# A minibinder against an archaeal formyl transferase domain

The target is the formyl transferase C-terminal domain-containing protein of Candidatus Bathyarchaeota archaeon.

Target sequence: MAALAEAVDLIEQGIALRIPQDEAQATYEPLFTESDAVIDWSLPATKIFDLIRGSNPRPGASTSFRGEQLKIFDSELVVENSSGTHGQVIDINEESFTTAAREEAIRVRRVQHGTSPKITAKEFIQLVGLEKGDHLK

Starting binder: NGSDEDEDRLERLELKLYVAGMKYLNAIRRRAKREGTVSLRRLLRAYREYRRGALRFARKNGVSRRIAQMYIRAVLRQLIYIGREANQ

Predicted structure:
């Protein structure tokens, strides 16, 4: 892993400035605009649902998937009690995935993964190989 | 309006860059899962192949190098993530 990280630095060229040692500071930027609406999956689903709607289209309610930012734009409140760990993907169908909150859940229909354009949950599921048990953090 | 049409076209081109990157990442992730490990050489090969293709695609389609680099860096970060997970 150290050799890969070193090779990464060489390949990046031009990025003379090293990413700060603290990766929490890696999300830090001079303008502080990236963290305007961070999702806390330990909250009731109604609070998360309100945050997602209130953050659409800007800045977009933000969570993390496999170490990359994931913004959620279109969602539905799932009123039935969820049995998953907070942030856990508990259901996937052809068009959407469902993530557990404190007592209920959020069905996700449209996202932005990292710096990509917005895509449907259907596309996201297929492209990243999303599975039940994956976590959003 | 021409501004909306230009934004739509760029969005489609960016989506192609993203999708291509995910295909490389998925192939590597599947191999790592199957073999329980993934070599630095394979990670670097995947990175170089994606980067080469992304830059070529950007030149051909009039996508700025700066935009193409955004997708290239994202793939690189995910390759590092895959390597750390697979080889821990």
């Amino acid at each position: 892993m150290a050799a890969l990280a070193e090779a990464v630095d060489l390949i990046e060229q031009g990025i003379a400035l090293r990413i700060p040692q603290d990766e929490a500071q890696a999300t830090y930027e001079p303008l502080f605009t990236e963290s305007d609406a961070v999702i806390d999956w330990s909250l009731p689903a109604t609070k998360i649902f309100d945050l997602i709607r209130g953050s659409n289209p800007r800045p977009g309610a933000s969570t993390s998937f496999r170490g990359e930012q994931l913004k959620i734009f279109d969602s539905e409140l799932v009123v039935e009690n969820s049995s998953g760990t907070h942030g856990q993907v508990i259901d996937i169908n052809e068009e959407s995935f469902t993530t557990a909150a404190r007592e209920e859940a959020i069905r996700v229909r449209r996202v932005q993964h990292g710096t990509s354009p917005k895509i449907t949950a259907k596309e996201f599921i297929q492209l990243v190989g999303l599975e039940k048990g994956d976590h959003l953090k | 309006n021409g501004s909306d049409e230009d934004e739509d076209r760029l969005e489609r081109l960016e989506l192609k860059l993203y999708v291509a990157g995910m295909k490389y990442l998925n192939a590597i992730r599947r191999r790592a899962k199957r073999e329980g490990t993934v070599s630095l050489r394979r990670l670097l090969r995947a990175y170089r192949e994606y980067r080469r293709g992304a830059l070529r695609f950007a030149r051909k389609n009039g996508v700025s190098r700066r935009i193409a680099q955004m997708y290239i860096r994202a793939v690189l970060r995910q390759l590092i993530y895959i390597g750390r997970e697979a080889n821990q």

Every structure and binding outcome described here is a computational prediction, with no assay behind it.

## The first helix and binder position 76

Step 1 applies M22I and L44V to the starting binder, our first reference. Met22, in the binder's first helix, rests on target Leu127, and Leu44, in its second, on target Ala7. The modelled interface deteriorates sharply, leaving no reliable pose. Both new residues branch close to the backbone, which may suit these helices less well.

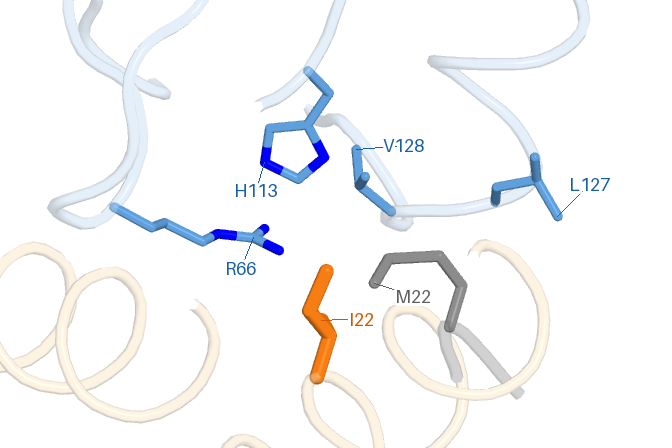
M22I near target Arg66, His113, Leu127 and Val128, with the old side chain gray, the new one orange and target residues blue. Dashes in these pictures mark polar contacts in a single prediction; only those that persist from model to model count as bonds in the text.

Step 2 swaps L25V in the first helix and L76Y in the third, where neither leucine has a lasting target contact. The variant is predicted to bind more tightly and becomes the reference. Val25 stays clear of the target, but Tyr76 reaches target Ile19. Binder Arg51 and Gln69 pick up target Pro20 and Asp22 respectively, and binder Met22 moves from target Leu127 to Val128. The aromatic ring plausibly extends the interface, though the swaps are not tested separately.

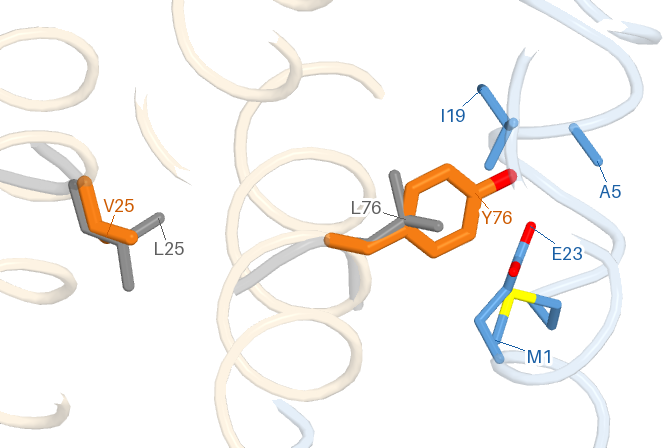
L76Y and L25V, with target Met1, Ala5, Ile19 and Glu23.

Step 3 introduces M22Q and Y76R. Binder Met22 lies against target His113 and Val128, and Tyr76 against target Ile19. Predicted binding is much weaker. In a shifted pose, Gln22 hydrogen-bonds to target Glu68, Arg76 meets target Glu12, and the contacts with target Ile11, Pro20 and Asp22 vanish. Arginine may be a poor substitute for a ring on a nonpolar patch.

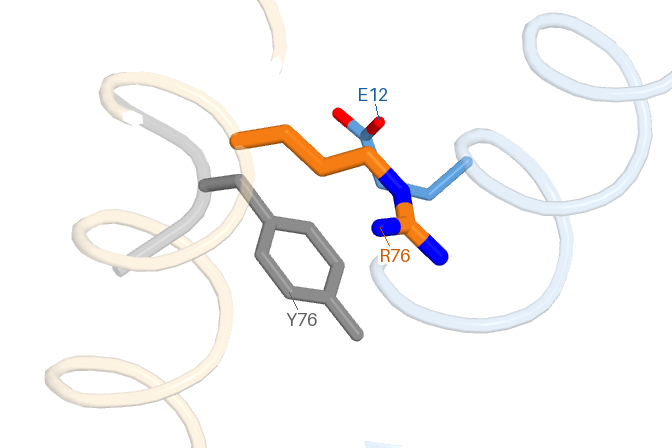
Y76R beside target Glu12.

Step 4 pairs E11K with Y71M. Binder Glu11 touches target Pro117, while Tyr71, in the third helix, contacts target Ser116 and hydrogen-bonds to the Thr115 backbone. The modelled interface deteriorates badly. The binder shifts, and both new side chains merely graze this loop. Methionine has no hydroxyl to make the hydrogen bond, although the charge reversal may also contribute.

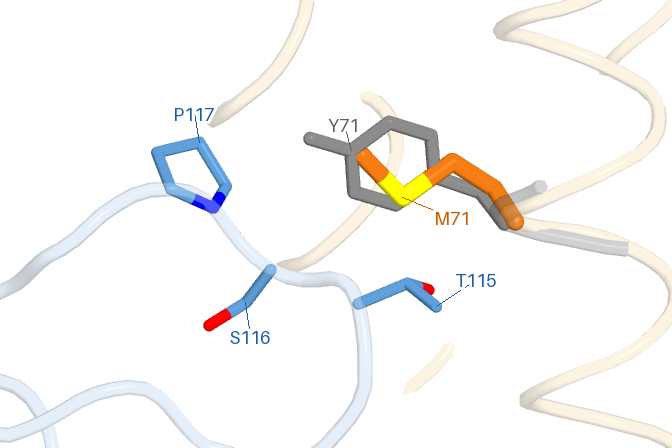
Y71M with target Thr115, Ser116 and Pro117.

Step 5 makes Y76M and R77E. Binder Tyr76 sits on target Ile19, and Arg77 forms a salt bridge with target Glu68. This variant is predicted to bind far more weakly, and no dependable pose emerges. A glutamate facing target Glu68 would turn attraction into repulsion, on top of the loss of the ring.

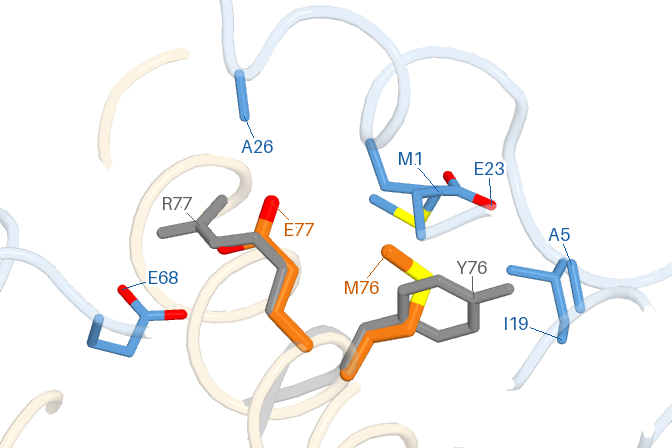
Y76M and R77E, with target residues including Ile19, Glu23 and Glu68.

Step 6 combines R29K and Y76I. Binder Arg29 lies against target Arg66 despite their like charges, and Tyr76 again starts on target Ile19. The modelled interface deteriorates greatly, with no credible placement. Arginines can stack their flat guanidinium groups, which lysine cannot imitate, and isoleucine lacks tyrosine's reach. Either loss could matter.

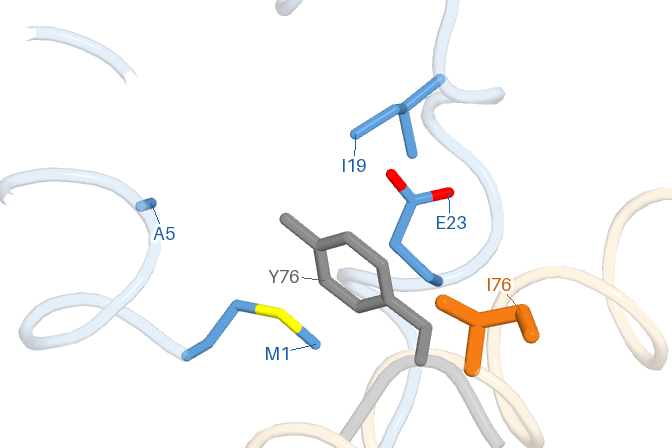
Y76I near target Met1, Ala5, Ile19 and Glu23.

## The target helix around Leu127 and the Thr115 loop

Step 7 brings N26S and R73E. Binder Asn26 hydrogen-bonds to the backbone of target Leu127 and touches Val128, while Arg73 makes a salt bridge with target Asp22. The modelled interface improves, and this design becomes the reference. Ser26 keeps the backbone bond, Glu73 settles against target Ile19, and binder Met22 returns to target Leu127 as the pose shifts. The links to target Pro20 and Asp22 disappear, so the gain may come from better seating overall.

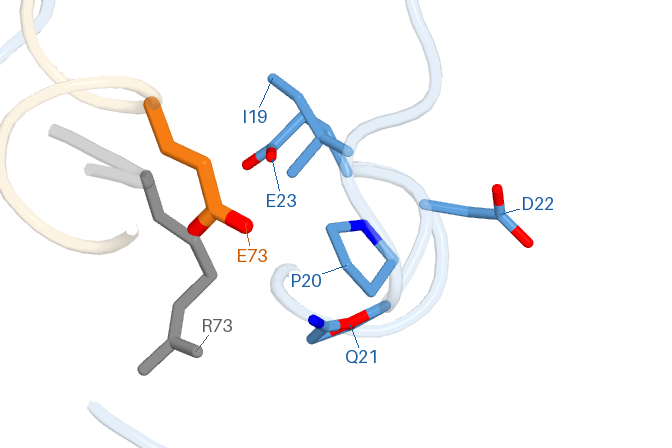
R73E beside the target stretch from Ile19 to Glu23.

Step 8 tries E14Q and S26N. Binder Glu14 rests on target Pro117, and Ser26 bonds to the target Leu127 backbone. The pair is predicted to bind more weakly. Both contacts survive in a shifted pose, so they do not explain the decline.

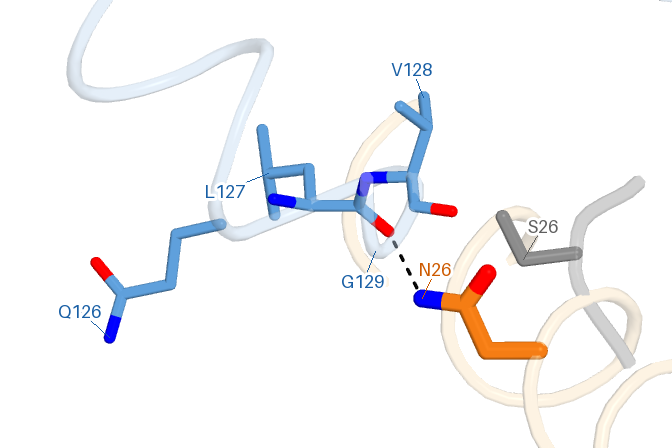
S26N with target Gln126, Leu127, Val128 and Gly129.

In step 9 the swaps are M22Q and K33R. Binder Met22 covers target Leu127, and Lys33 forms a salt bridge with target Glu131. Predicted binding weakens steeply, and the pose is uncertain. Arginine preserves the charge but changes its geometry, while glutamine adds polarity beside a leucine. Their effects cannot be separated here.

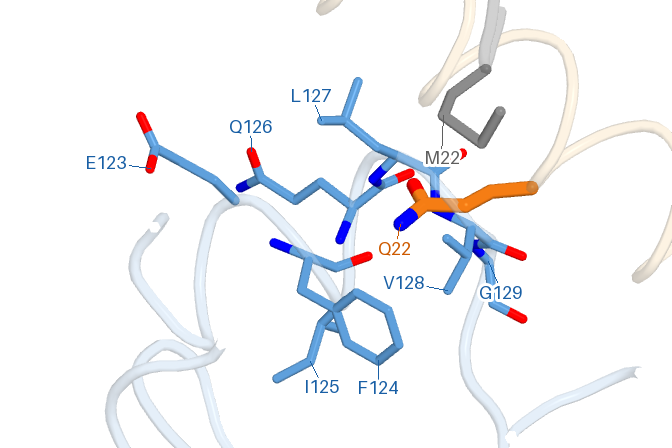
M22Q against the target stretch from Glu123 to Gly129.

Step 10 joins M22Q to M70A, replacing the binder methionines that touch target Leu127 and Thr115 respectively. The modelled interface deteriorates severely and yields no trustworthy pose. Nonpolar surface is lost at both sites, but that alone need not explain the result.

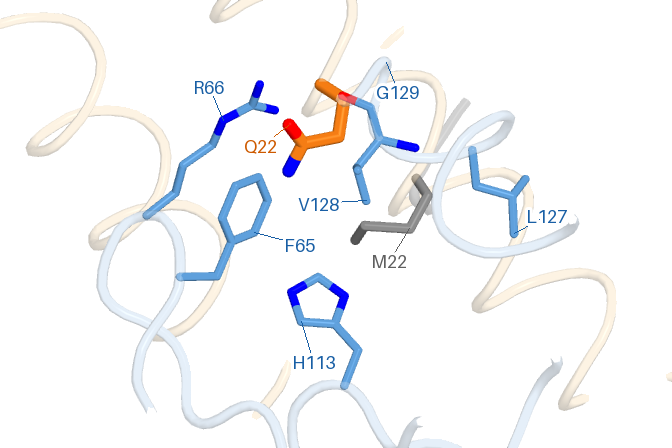
M22Q with target residues including Arg66, His113, Leu127 and Val128.

Step 11 makes S26N, K33R and Y71Q. Binder Ser26 bonds to the target Leu127 backbone, Lys33 pairs with target Glu131, and Tyr71 now only brushes the target loop from Thr115 to Pro117. Much weaker binding is predicted, without a settled pose. Each position has featured in an earlier setback, so no single swap can be blamed.

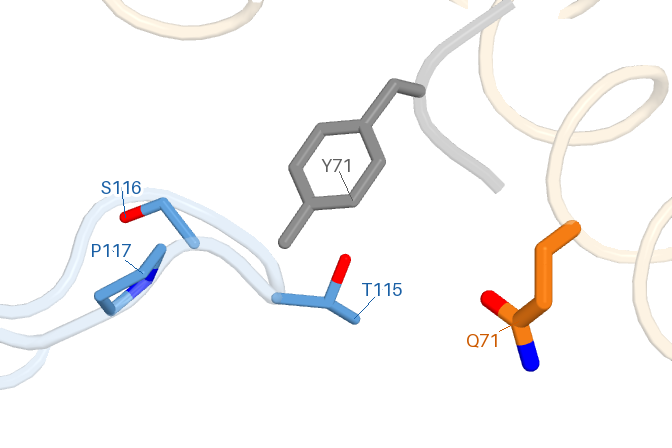
Y71Q near target Thr115, Ser116 and Pro117.

Step 12 introduces L15I, R29K and Y76K. Binder Leu15 grazes target Pro117 and Ile119, Arg29 lies on target Arg66, and Tyr76 now contacts target Leu17. The modelled interface deteriorates drastically, and the binder cannot be placed reliably. As in step 6, both the guanidinium and the ring are removed, suggesting that at least one matters.

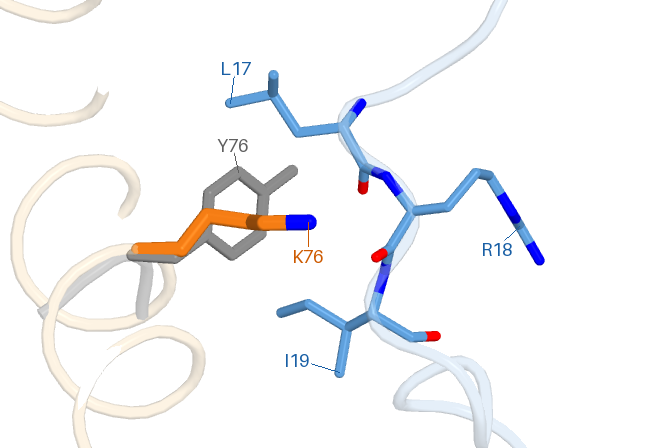
Y76K beside target Leu17, Arg18 and Ile19.

Step 13 combines E14Q and Y71Q. Binder Glu14 touches target Pro117, and Tyr71 skims the same loop. The design is predicted to bind far more weakly, with no convincing pose. Since steps 4 and 11 also remove this tyrosine, its ring may matter more than its light contact suggests.

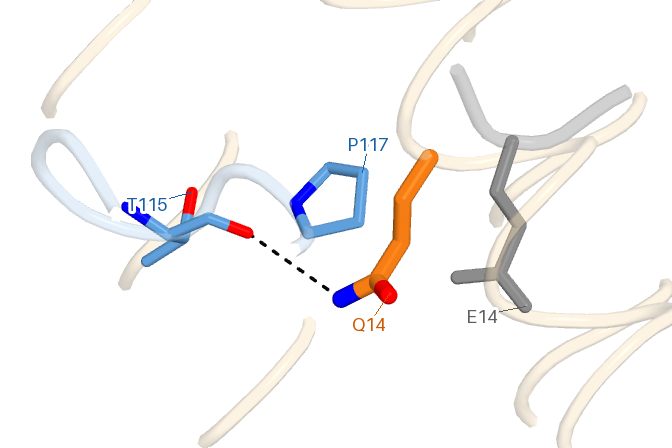
E14Q with target Thr115 and Pro117.

Step 14 groups E14Q, M22Q and M70A. The outgoing binder residues touch target Pro117, Leu127 and Thr115, in that order. The modelled interface improves, and all three swaps enter the reference. The glutamines keep their predecessors' partners, while Ala70 hardly reaches target Thr115. The pose shifts and binder Tyr71 now lies against that threonine, perhaps using space the methionine vacates.

Only E14Q separates this variant from step 10, so it helps in this background, although it also appears in the setbacks of steps 8 and 13. The contacts do not reveal why, but the value of a swap evidently depends on its company.

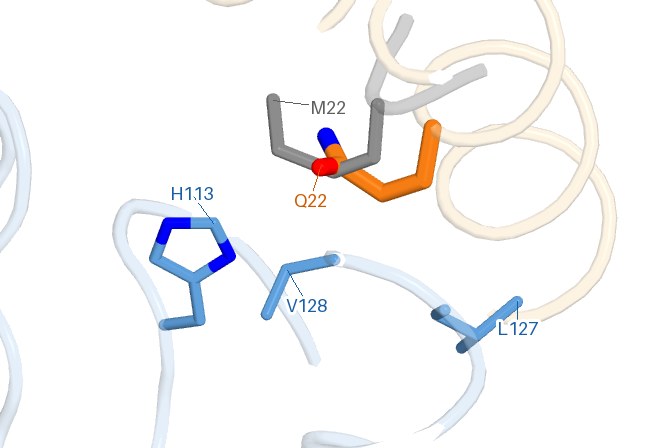
M22Q with target His113, Leu127 and Val128.

## The third helix and the margins of the interface

Step 15 changes the third helix with A70R, Y71H and R77K. Binder Ala70 grazes target Thr115, Tyr71 rests on it and bonds to its backbone, and Arg77 pairs with target Glu68. Predicted binding becomes far weaker. The pose shifts, Arg70 and His71 hold no lasting contact, and Lys77 moves to target Ile19. Binder Gln14 gains backbone bonds to target Thr115 and Ser116, but the Ser26 hydrogen bond and Lys33 salt bridge are lost. Disturbing one helix seems to unseat another.

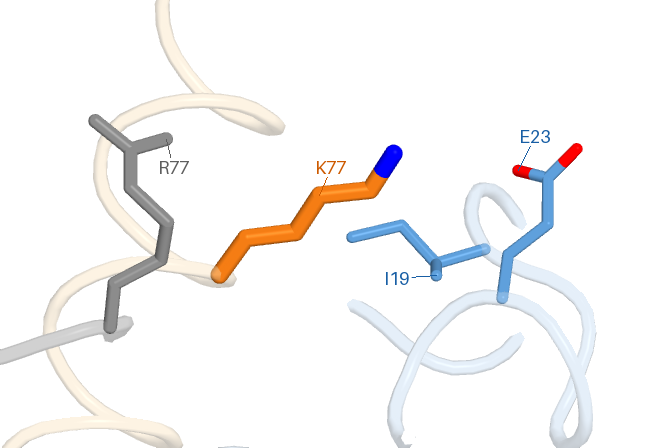
R77K with target Ile19 and Glu23.

Step 16 swaps E11T and R41K. Binder Glu11 touches target Pro117, while Arg41, in the second helix, has no regular partner. The modelled interface is essentially unchanged in quality, and the reference stays. Despite a shift in pose, Thr11 still meets target Pro117 and Lys41 remains unengaged, suggesting that this proline contact needs no negative charge.

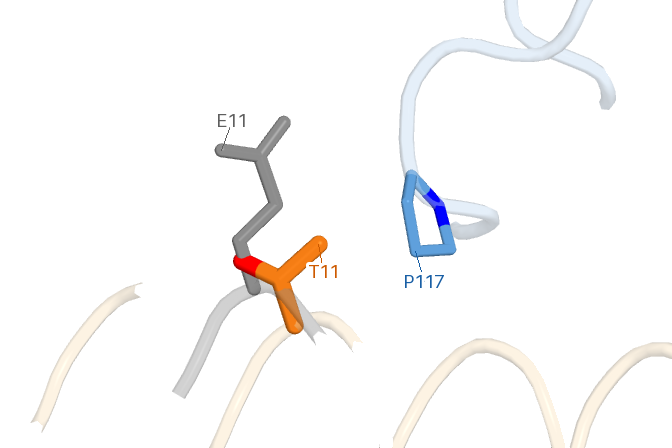
E11T beside target Pro117.

Step 17 makes Y18R, L44S and R48H. Binder Tyr18 nestles among target His113, Ser116, Ile119 and Leu127 and hydrogen-bonds to the histidine, whereas Leu44 and Arg48 have no persistent target contact. The modelled interface deteriorates markedly, leaving the pose unresolved. Putting a charge into this partly hydrophobic site is the likeliest cause, though Ser44 could also destabilize the binder's fold.

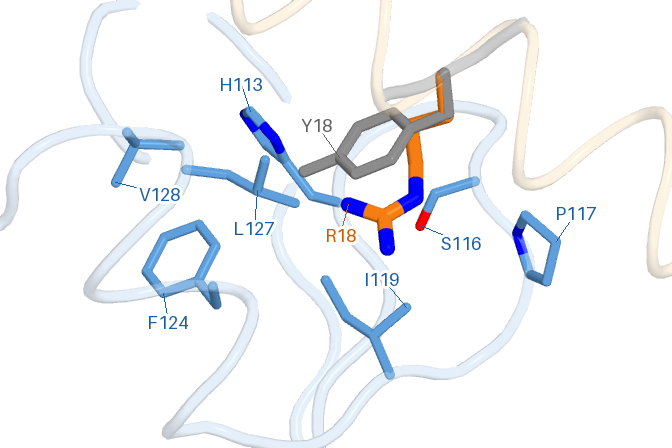
Y18R among target residues including His113, Ser116, Ile119 and Leu127.

Step 18 pairs S26Y with E73R. Binder Ser26 bonds to the target Leu127 backbone, and Glu73 now has no stable partner. The variant is predicted to bind much more weakly. It adopts a different pose, with Tyr26 disengaged and Arg73 just brushing target Glu23. Tyrosine may be too bulky for a backbone approach that both serine and asparagine manage.

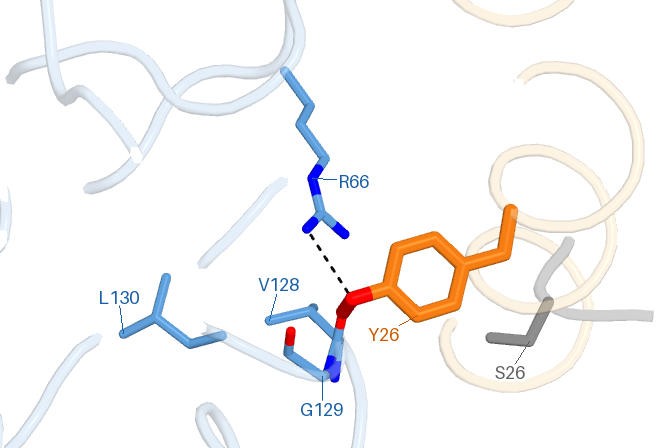
S26Y with target Arg66, Val128, Gly129 and Leu130.

Step 19 introduces Y47L, E73I and A74L. Binder Tyr47 and Glu73 lack lasting target contacts, and Ala74 only skims target Glu68 and Thr115. The modelled interface deteriorates heavily. The binder docks differently, with Leu47, Ile73 and Leu74 on target Ile11, Ile19 and Phe32 respectively. The reshaped hydrophobic surface may encourage a competing, poorer arrangement.

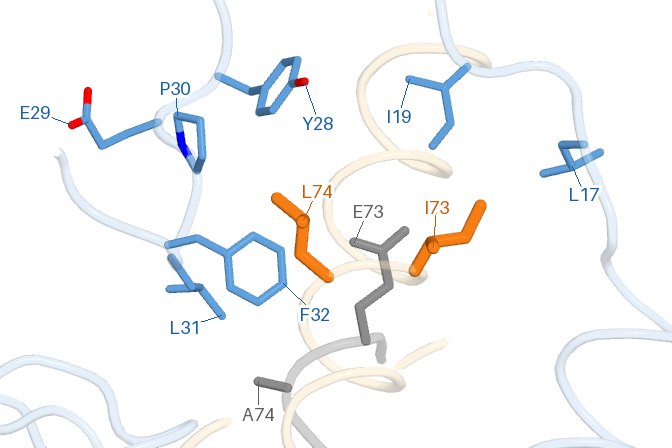
E73I and A74L, with target residues including Leu17, Ile19 and Phe32.

## What the target asks of a binder

The best design comes from step 14 and carries E14Q, M22Q, L25V, N26S, M70A, R73E and L76Y. It is predicted to bind far more tightly than the start, with a confidently modelled interface.

Final binder: NGSDEDEDRLERLQLKLYVAGQKYVSAIRRRAKREGTVSLRRLLRAYREYRRGALRFARKNGVSRRIAQAYIEAVYRQLIYIGREANQ

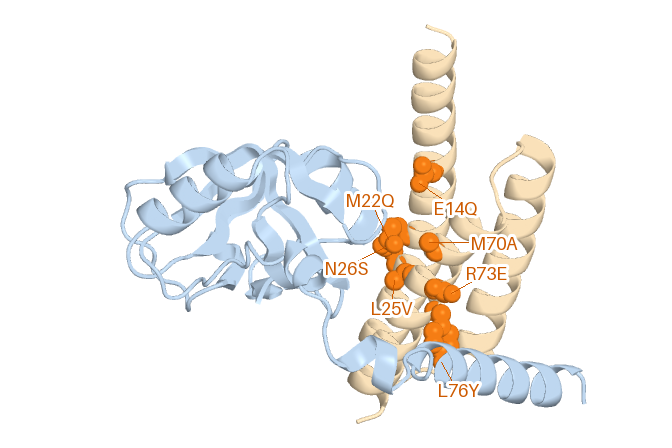
The final complex, with the target pale blue, the binder pale orange and side chains that differ from the start as orange spheres.

Because swaps come in groups, most positional preferences remain inferences. On the binder's first helix, the predictions favor aromatic Tyr18 between target His113, Ile119 and Leu127, with Val19 and Gln22 also covering that leucine. They favor a small hydrogen-bond donor at 26, arginine at 29 against target Arg66, and lysine at 33 facing target Glu131. Position 11 accepts glutamate or threonine beside target Pro117, while the glutamines at 14 and 22 are favored only together, alongside Ala70.

On the third helix, the predictions favor Tyr71 bonded to the target Thr115 backbone and Arg77 paired with target Glu68. Binder Gln78 also rests on that glutamate, and Tyr81 on target Arg66 and Gly67, though neither is varied. Tyr76 is absent from the final set of contacts, yet every variant replacing it fares much worse.

The predictions argue against replacing the binder's tyrosines at 18, 71 and 76, exchanging arginine and lysine at the charged contacts, placing a bulky ring at 26, or adding hydrophobic bulk at 73 and 74.